A nanobody against a Flavobacterium cupin, one trial at a time

The starting design is this nanobody: QVQLQESGGGLVQAGDSLRLSCTTSGSTDNIAATGWFRQAPGEEREFGASIFIGGGTNYADSVKGRFTISRDNAKNTVYLQMNSLKAEDTAVYYCAAFLLGTQDPGSLLDYWGQGTQVTVSS

Its target is a cupin from an unclassified Flavobacterium, possibly one domain of it: MQTVVHTAKLLRNEKEVPKSIAHIIIEIVEYVPHSIARKTIIENENNSLTAVSFDEGEIFCEKTTEYDTYIQVIDGNADLTMGKKDIKLKLGESIIIPENTLFCFIANEPFKVTITIIKNSI

In silico complex, binder last:
């Protein structure tokens, strides 16, 4: 029995984008071959906003924390699996993934999203 | 560590059916999705189908309606039922397991089997 370990490369740039300057949202993060790339837009104790790009063929699975996660497609089309649901999100569409929910993105084509988490609890 | 073993490949005629099996072993608790990919000679590896731990499924357009992915958790086995096979389906088929990531991982891990050959003659 032989298994090949393959590490998908997650490239992170945690420096926030400059304030007081207009940004073209799809240019905040670039596609990187065979990679998922992530750029922080805003990060603080209570909030997280990132831009993420997926090259074709990338699959990413995650479980949301105790907070809902808002995802908006800013380039391309994203396939999302969540529970028994398969959802295709087109450019400009968005979704709220509930807290404590396991999901996977599948890049049947390259796509970019923003991911927003508001961490305040009741 | 996760080990994957594909089986069920072979030579068949166009129009026939074939079922591939992917058995996982080792530290399987963090597997969020299992998928089938294929690679024809001289081409890049192509997504075929995936099954999410919660039961959701996703298919590439080229196989939708002909292939069905399913899982038997008691046997740690994911199946790809391939119906109405075409010469274009000839490829090495790879099983892959995708582990649960987090917002902050330095890298993502995925595991791949060695592949099983499927040949469809006209």
């Amino acid at each position: 029995m032989q298994t090949v370990v393959h590490t998908a490369k997650l490239l992170r740039n945690e420096k926030e984008v400059p304030k007081s300057i207009a940004h073209i949202i799809i240019e905040i993060v670039e596609y990187v071959p065979h990679s998922i790339a992530r750029k922080t837009i805003i990060e603080n104790e209570n909030n997280s906003l990132t831009a993420v790009s997926f090259d074709e063929g990338e699959i990413f699975c995650e479980k949301t924390t105790e907070y809902d996660t808002y995802i908006q497609v800013i380039d391309g089309n994203a396939d999302l699996t969540m529970g028994k649901k398969d959802i295709k999100l087109k450019l400009g569409e968005s979704i709220i993934i509930p807290e404590n929910t396991l999901f996977c993105f599948i890049a049947n084509e390259p796509f970019k999203v923003t991911i927003t988490i508001i961490k305040n609890s009741i | 560590q996760v080990q994957l073993q594909e089986s069920g490949g072979g030579l068949v005629q166009a129009g026939d059916s074939l079922r591939l099996s992917c058995t996982t072993s080792g530290s399987t608790d963090n597997i969020a999705a299992t998928g089938w990919f294929r690679q024809a000679p001289g081409e890049e590896r192509e997504f075929g189908a995936s099954i999410f731990i919660g039961g959701g499924t996703n298919y590439a357009d080229s196989v939708k309606g002909r292939f069905t992915i399913s899982r038997d958790n008691a046997k740690n086995t994911v199946y790809l039922q391939m119906n109405s096979l075409k010469a274009e389906d000839t490829a090495v088929y790879y099983c892959a397991a995708f582990l649960l990531g987090t917002q902050d991982p330095g890298s993502l891990l995925d595991y791949w089997g060695q592949g099983t050959q499927v040949t469809v003659s006209s």

Residues are numbered sequentially along each chain, not by an antibody scheme. The binder's CDR3 and the framework after it run alongside the target's N-terminal strand, while CDR1, CDR2 and nearby framework residues cover a largely hydrophobic patch around target I59, L102, C104 and I106. All structures and binding effects here are computed estimates that only experiments could confirm.

Every mutation is in the binder. Each trial is made on, and compared with, the baseline, meaning the best design so far.

Does S50K/T57I favour or disfavour binding? In CDR2, S50 grazes target I106, and T57 grazes target T81 and D86. The pair is predicted to disfavour binding strongly and is dropped. No reliable pose emerges. A long, charged lysine may fit poorly beside the hydrophobic patch, but either mutation could be responsible.

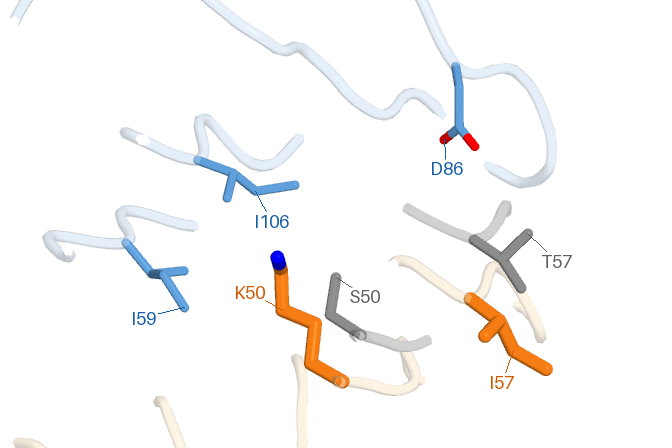
S50K/T57I near target I59, D86 and I106, with old side chains gray, new ones orange and target residues blue. The close-ups each come from a single predicted structure, whose polar contacts are dashed; the text counts only contacts that most of the models share.

Does L99V/D104E compromise recognition of the target? In CDR3, L99 just reaches target C61, and D104 forms a salt bridge with target R12. No, predicted recognition is about the same, and the baseline stays. V99 makes no lasting contact, and binder G101 loses its backbone hydrogen bond to target C61. E104 keeps the salt bridge, which may cushion the change, although it nears the like charge of target E14.

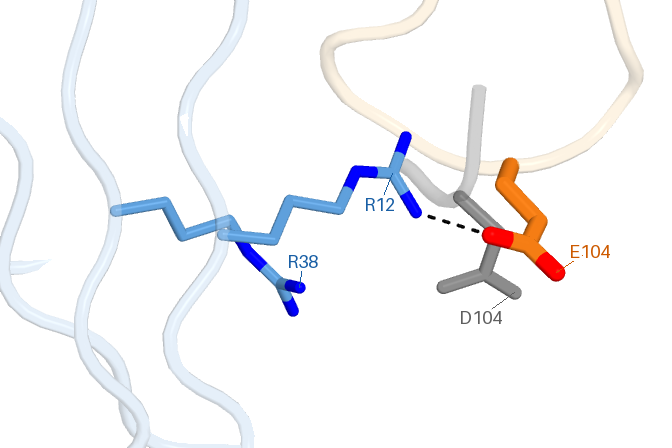
D104E with target R12 and R38.

What does F98L do to the interaction? F98, in CDR3, rests against target I59. The modelled interaction loosens sharply, so phenylalanine stays. The variant has no dependable pose. Leucine is also hydrophobic, which suggests that the ring's size or flatness matters, for covering I59 or supporting the loop.

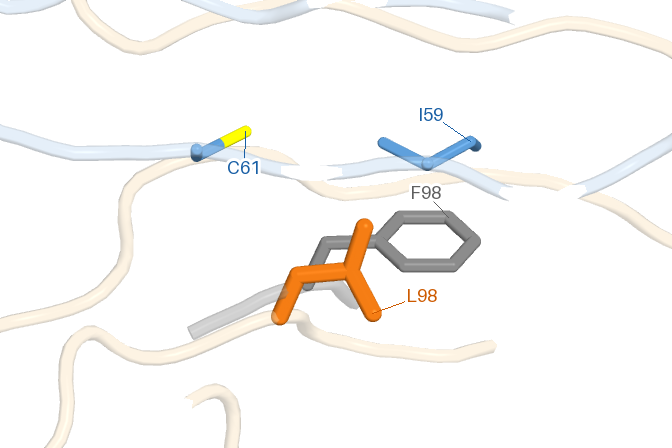
F98L with target I59 and C61.

How does G106S/L109S bear on binding? In CDR3, G106 brushes target L10 and L109 lies against target T7. It is predicted neither to help nor to hurt, and is not kept. S106 has no steady partner, and S109 only skims target H6 and T7. The leucine's packing seems dispensable.

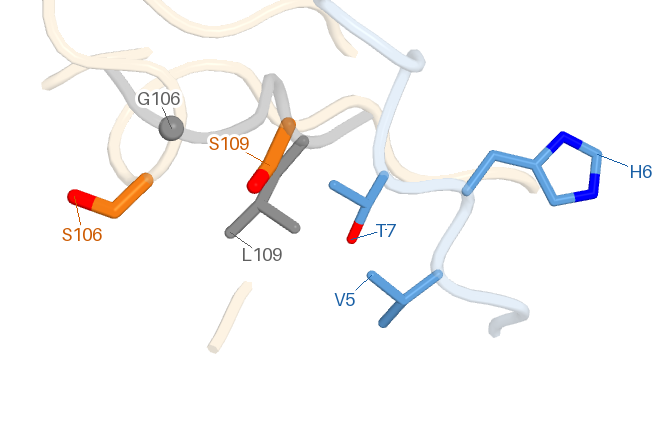
L109S and G106S, with target V5, H6 and T7.

Is recognition compromised by F52Y/L108R? F52 in CDR2 spreads over target T81 to G83 and L102 to C104, while L108 in CDR3 meets target F60. No, computed recognition hardly moves, and the baseline stands. Y52 shifts to target C104 and I106, and binder G56 loses its backbone bond to target G83. R108 hydrogen bonds to target H6, and binder L109 takes over at F60. Gains and losses may cancel.

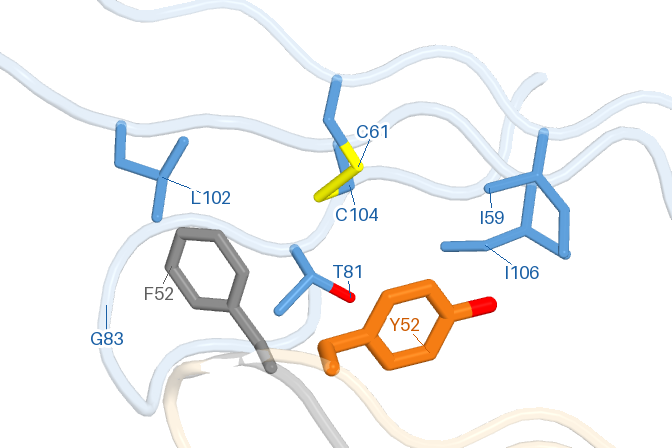
F52Y among target I59, C61, T81, G83, L102, C104 and I106.

What happens to the interaction with L109P? L109 touches target T7, within the stretch that follows the target's first strand. The interaction is predicted to loosen greatly, and the mutation is discarded. No convincing pose is found. Since serine was tolerated here, the likely trouble is proline's restricted backbone, which could disturb the strand pairing next door.

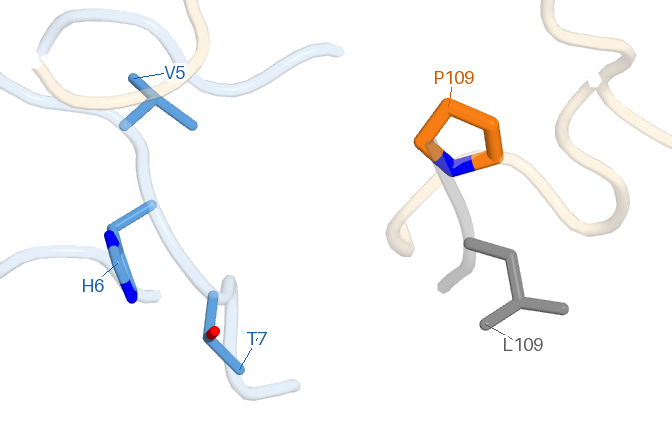
L109P beside target V5, H6 and T7.

Would G56I/D110E favour binding or disfavour it? G56 in CDR2 makes a backbone hydrogen bond with target G83. D110 in CDR3 makes one with target H6 and also leans on it. The prediction is that it does neither, so the baseline is unchanged. Both bonds disappear, E110 only grazes target V5, and binder F52 loses some packing. I56 settles against target T81 and D86, perhaps compensating.

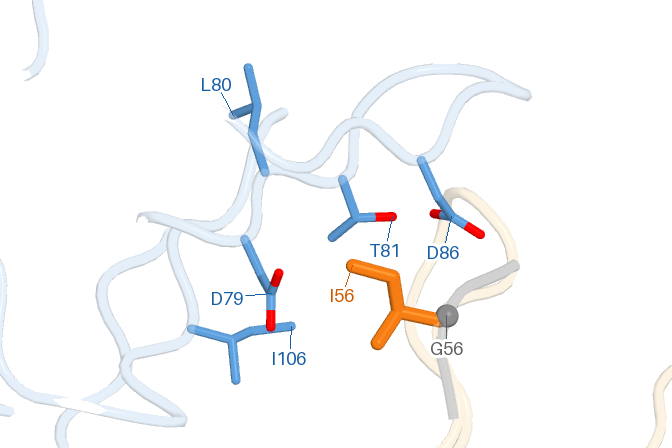
G56I near target D79, T81, D86 and I106, with the old binder laid onto the new pose.

Does G106F compromise recognition? G106 has only its glancing contact with target L10. No, recognition is expected to be essentially unaffected, and glycine remains. F106 scarcely reaches target R12, though binder Q114 picks up target M1. The ring probably finds no surface to bury itself against.

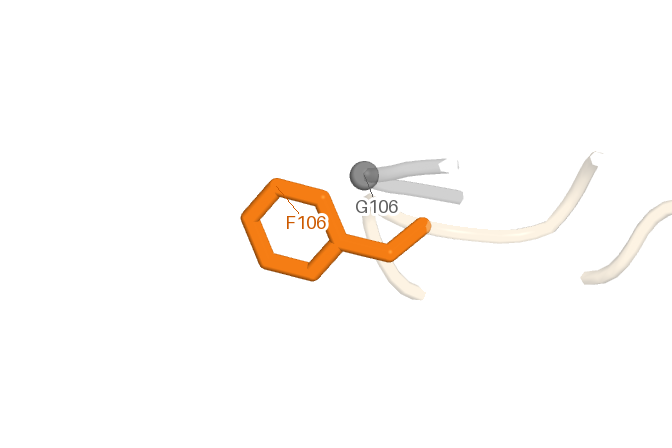
G106F, with no target residue close enough to be drawn.

What does G106V do to the interaction? It replaces the same glycine at the edge of target L10. Nothing notable happens, as the modelled interaction holds, and the baseline stays. V106 brushes target L10 and R12. Serine, phenylalanine and valine all being tolerated suggests an exposed position.

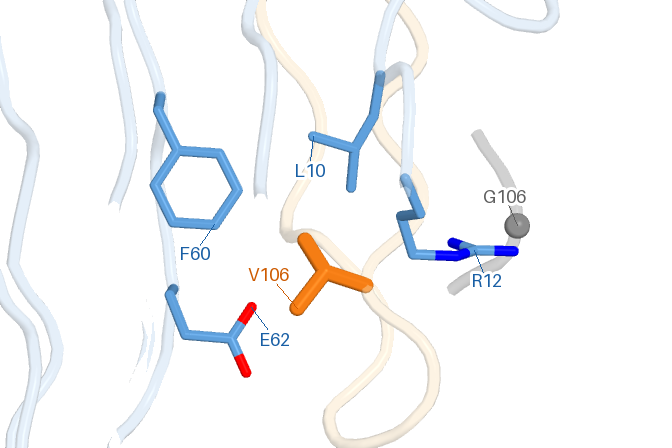
G106V near target L10, R12, F60 and E62, with the old binder laid onto the new pose.

Is T57K/F98K favourable or unfavourable for binding? T57 lightly touches target T81 and D86, and F98 covers target I59. It is predicted to be highly unfavourable and is rejected. No pose can be trusted. Given the F98L result, losing the ring and putting a charge beside I59 could be enough, though T57K may contribute.

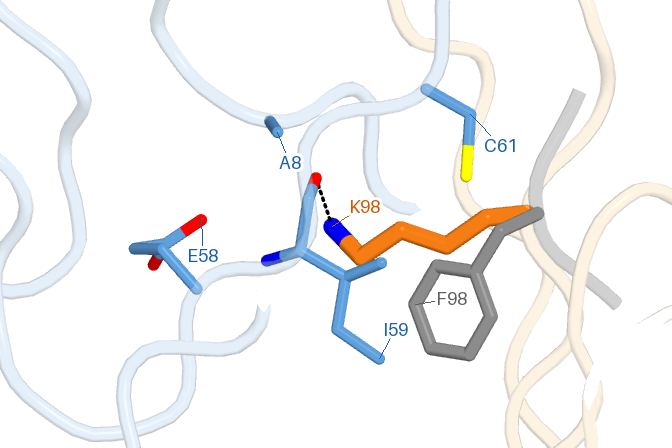
F98K with target A8, E58, I59 and C61.

Does recognition suffer with P105E/G106N? In CDR3, P105 sits against target L10 and G106 grazes it. No, predicted recognition improves, and this becomes the baseline. E105 makes a backbone hydrogen bond to target R12, while N106 lightly touches L10 and R12. Replacing proline may free the backbone to follow the target strand, and an acid suits a nearby arginine, but neither mutation is tested alone.

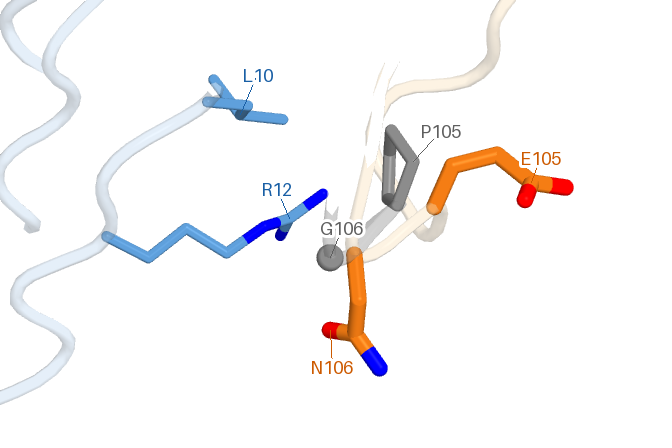
P105E/G106N with target L10 and R12.

How does the interaction respond to G56D/Y111W? G56 bonds through its backbone to target G83, and Y111 in CDR3 lies over target T3 and V5. It loosens markedly in the prediction, and the pair is dropped. There is no credible pose. Position 56 earlier accepted isoleucine, so aspartate's charge near target D86 is one suspect, and tryptophan's bulk against the strand is another.

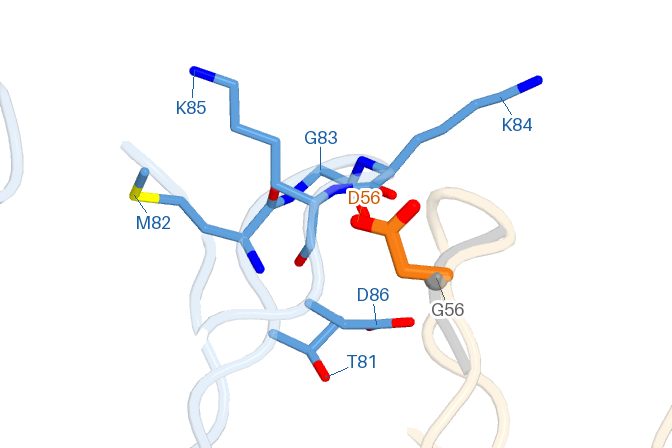
G56D near target T81 to D86, with the variant laid onto the earlier design's pose.

Does G101L/L108P favour or disfavour binding? G101 in CDR3 shares a backbone bond with target C61, and L108 now contacts target A8, L10 and F60. It is predicted to do neither and is not adopted. L101 keeps the bond and adds packing on target L10, F60 and E62. P108 has no stable contact, and backbone bonds to target T3, H6 and R12 vanish. The new packing may offset the poorer pairing.

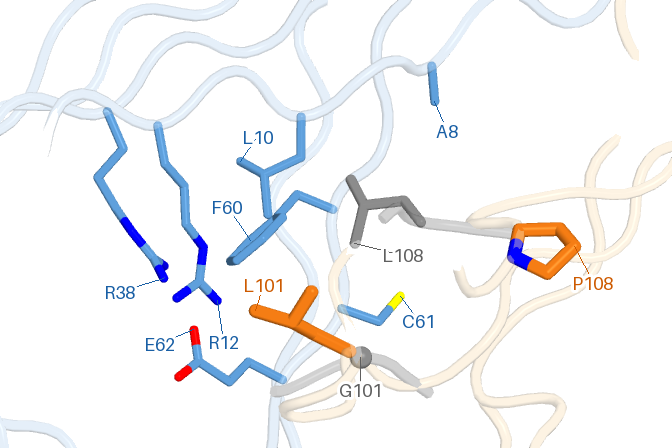
G101L/L108P near target A8, L10, R12, F60, C61 and E62.

Does L108V compromise recognition? L108 nestles among target A8, L10 and F60. No, modelled recognition is much the same, and leucine stays. V108 meets target K9, L10 and F60, while binder L4 loses its bond to target T3 and binder W112 leaves target H6. A smaller hydrophobic side chain apparently does much the same job.

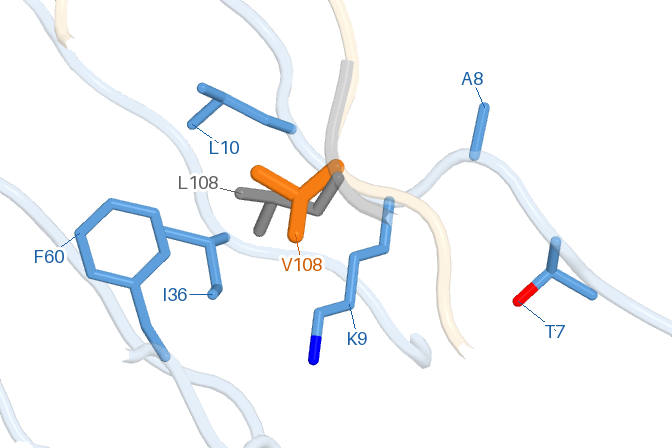
L108V with target A8, K9, L10 and F60.

What does L100A/D110S do to the interaction? L100 in CDR3 presses on target E62, K63 and L102, while D110 hydrogen bonds to the backbone of target H6 and A8. It tightens the predicted interaction and becomes the baseline. A100 only skims target C61 and L102, S110 keeps the H6 bond, and binder A32 gains packing on L102. Less crowding or one less charge might help, but the contacts do not clearly explain the gain.

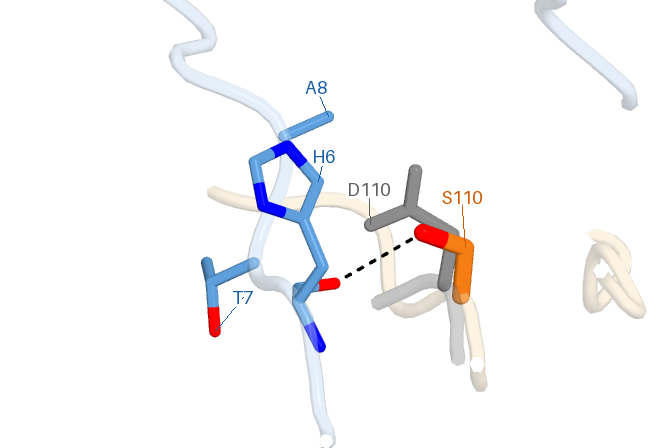
D110S beside target H6, T7 and A8.

Does L109T help or hinder binding? L109 still lies against target T7. Computed binding is about level, so the baseline stands. T109 brushes target V5 to T7, and binder Q114 gains a hydrogen bond to the backbone of target Q2. As with serine, this suggests that the side chain matters little provided the backbone can still form a strand.

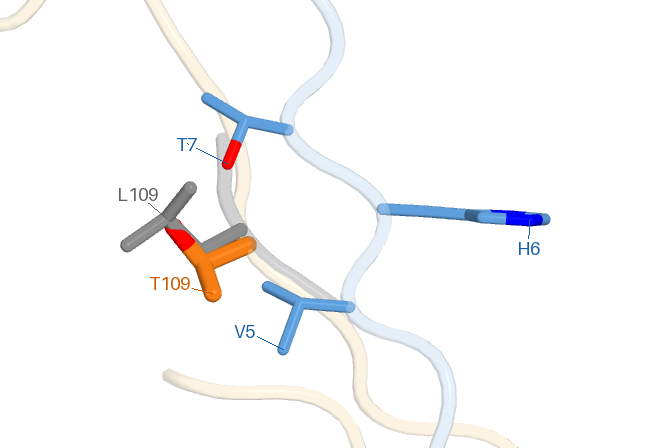
L109T beside target V5, H6 and T7.

Is recognition compromised by A33L? A33, in CDR1, only just reaches target C61 and C104. No, recognition is predicted to improve, and A33L joins the baseline. L33 packs against target I59, C104 and I106. As the only mutation, it earns the credit, probably by filling space that alanine left over the hydrophobic patch.

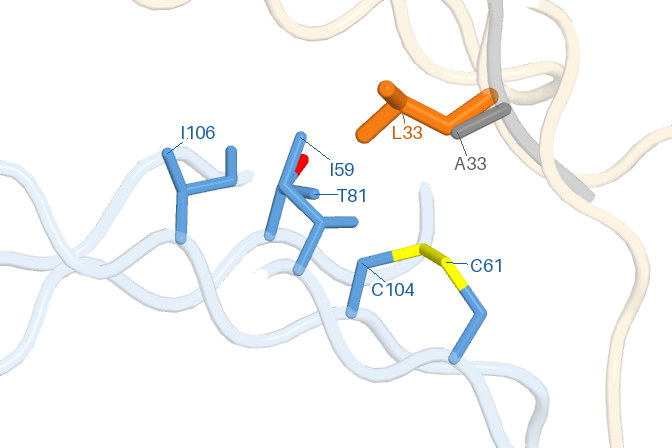
A33L among target I59, C61, T81, C104 and I106.

What does F52L/G54E do to the interaction? In CDR2, F52 covers target T81 to G83 and L102 to C104, and G54 grazes target G83 and K84. The modelled interaction tightens, and both are carried forward. L52 keeps every partner except F103, and E54 rests on G83 and hydrogen bonds to its backbone. Binder L33 gains target C61 and binder N58 bonds to target D79, while binder F47 leaves target I59. The loop may sit more snugly, though the two effects cannot be separated.

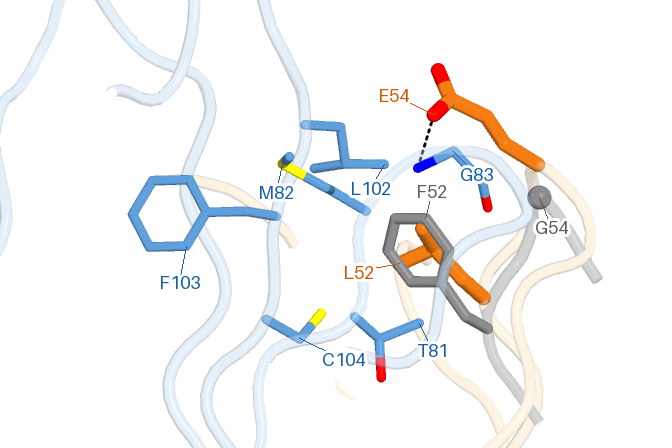
F52L/G54E with target T81, M82, G83, L102, F103 and C104.

The best design carries A33L/F52L/G54E/L100A/P105E/G106N/D110S and is predicted to bind far better than the start, with a confidently modelled interface: QVQLQESGGGLVQAGDSLRLSCTTSGSTDNIALTGWFRQAPGEEREFGASILIEGGTNYADSVKGRFTISRDNAKNTVYLQMNSLKAEDTAVYYCAAFLAGTQDENSLLSYWGQGTQVTVSS

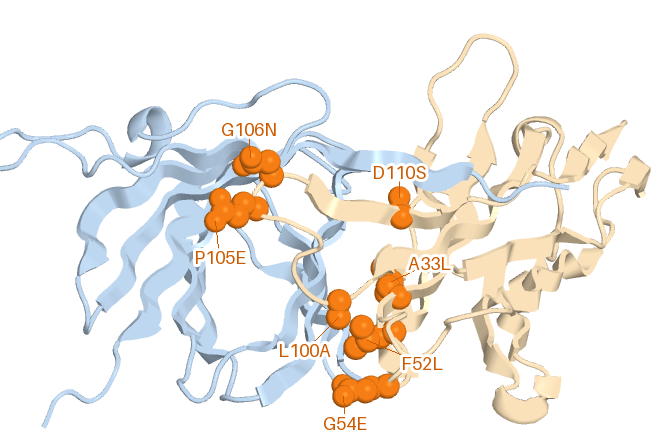
The final complex, with the target pale blue, the binder pale orange and side chains that differ from the start as orange spheres.

The predictions favour a binder that covers the target's hydrophobic patch and pairs with its first strand. The patch around target I59, C61, L102, C104 and I106 suits an aromatic ring at binder 98 and leucine at 33, with a hydrophobic side chain at 52. At its rim, binder E54 and G56 hydrogen bond to target G83, and binder N58 to target D79, D86 and N108.

Along the strand, the backbones of binder 106, 108, 110 and 112 pair with target L10, A8, H6 and V4. Side chains at 106, 108 and 109 can vary considerably. The favoured design has small residues at 100 and 110, and a glutamate at 105 that forms a salt bridge with target R12.

The predictions argue most clearly against losing the ring at binder 98 and against proline at 109. S50K/T57I and G56D/Y111W are also best avoided, although the blame within each pair remains unassigned.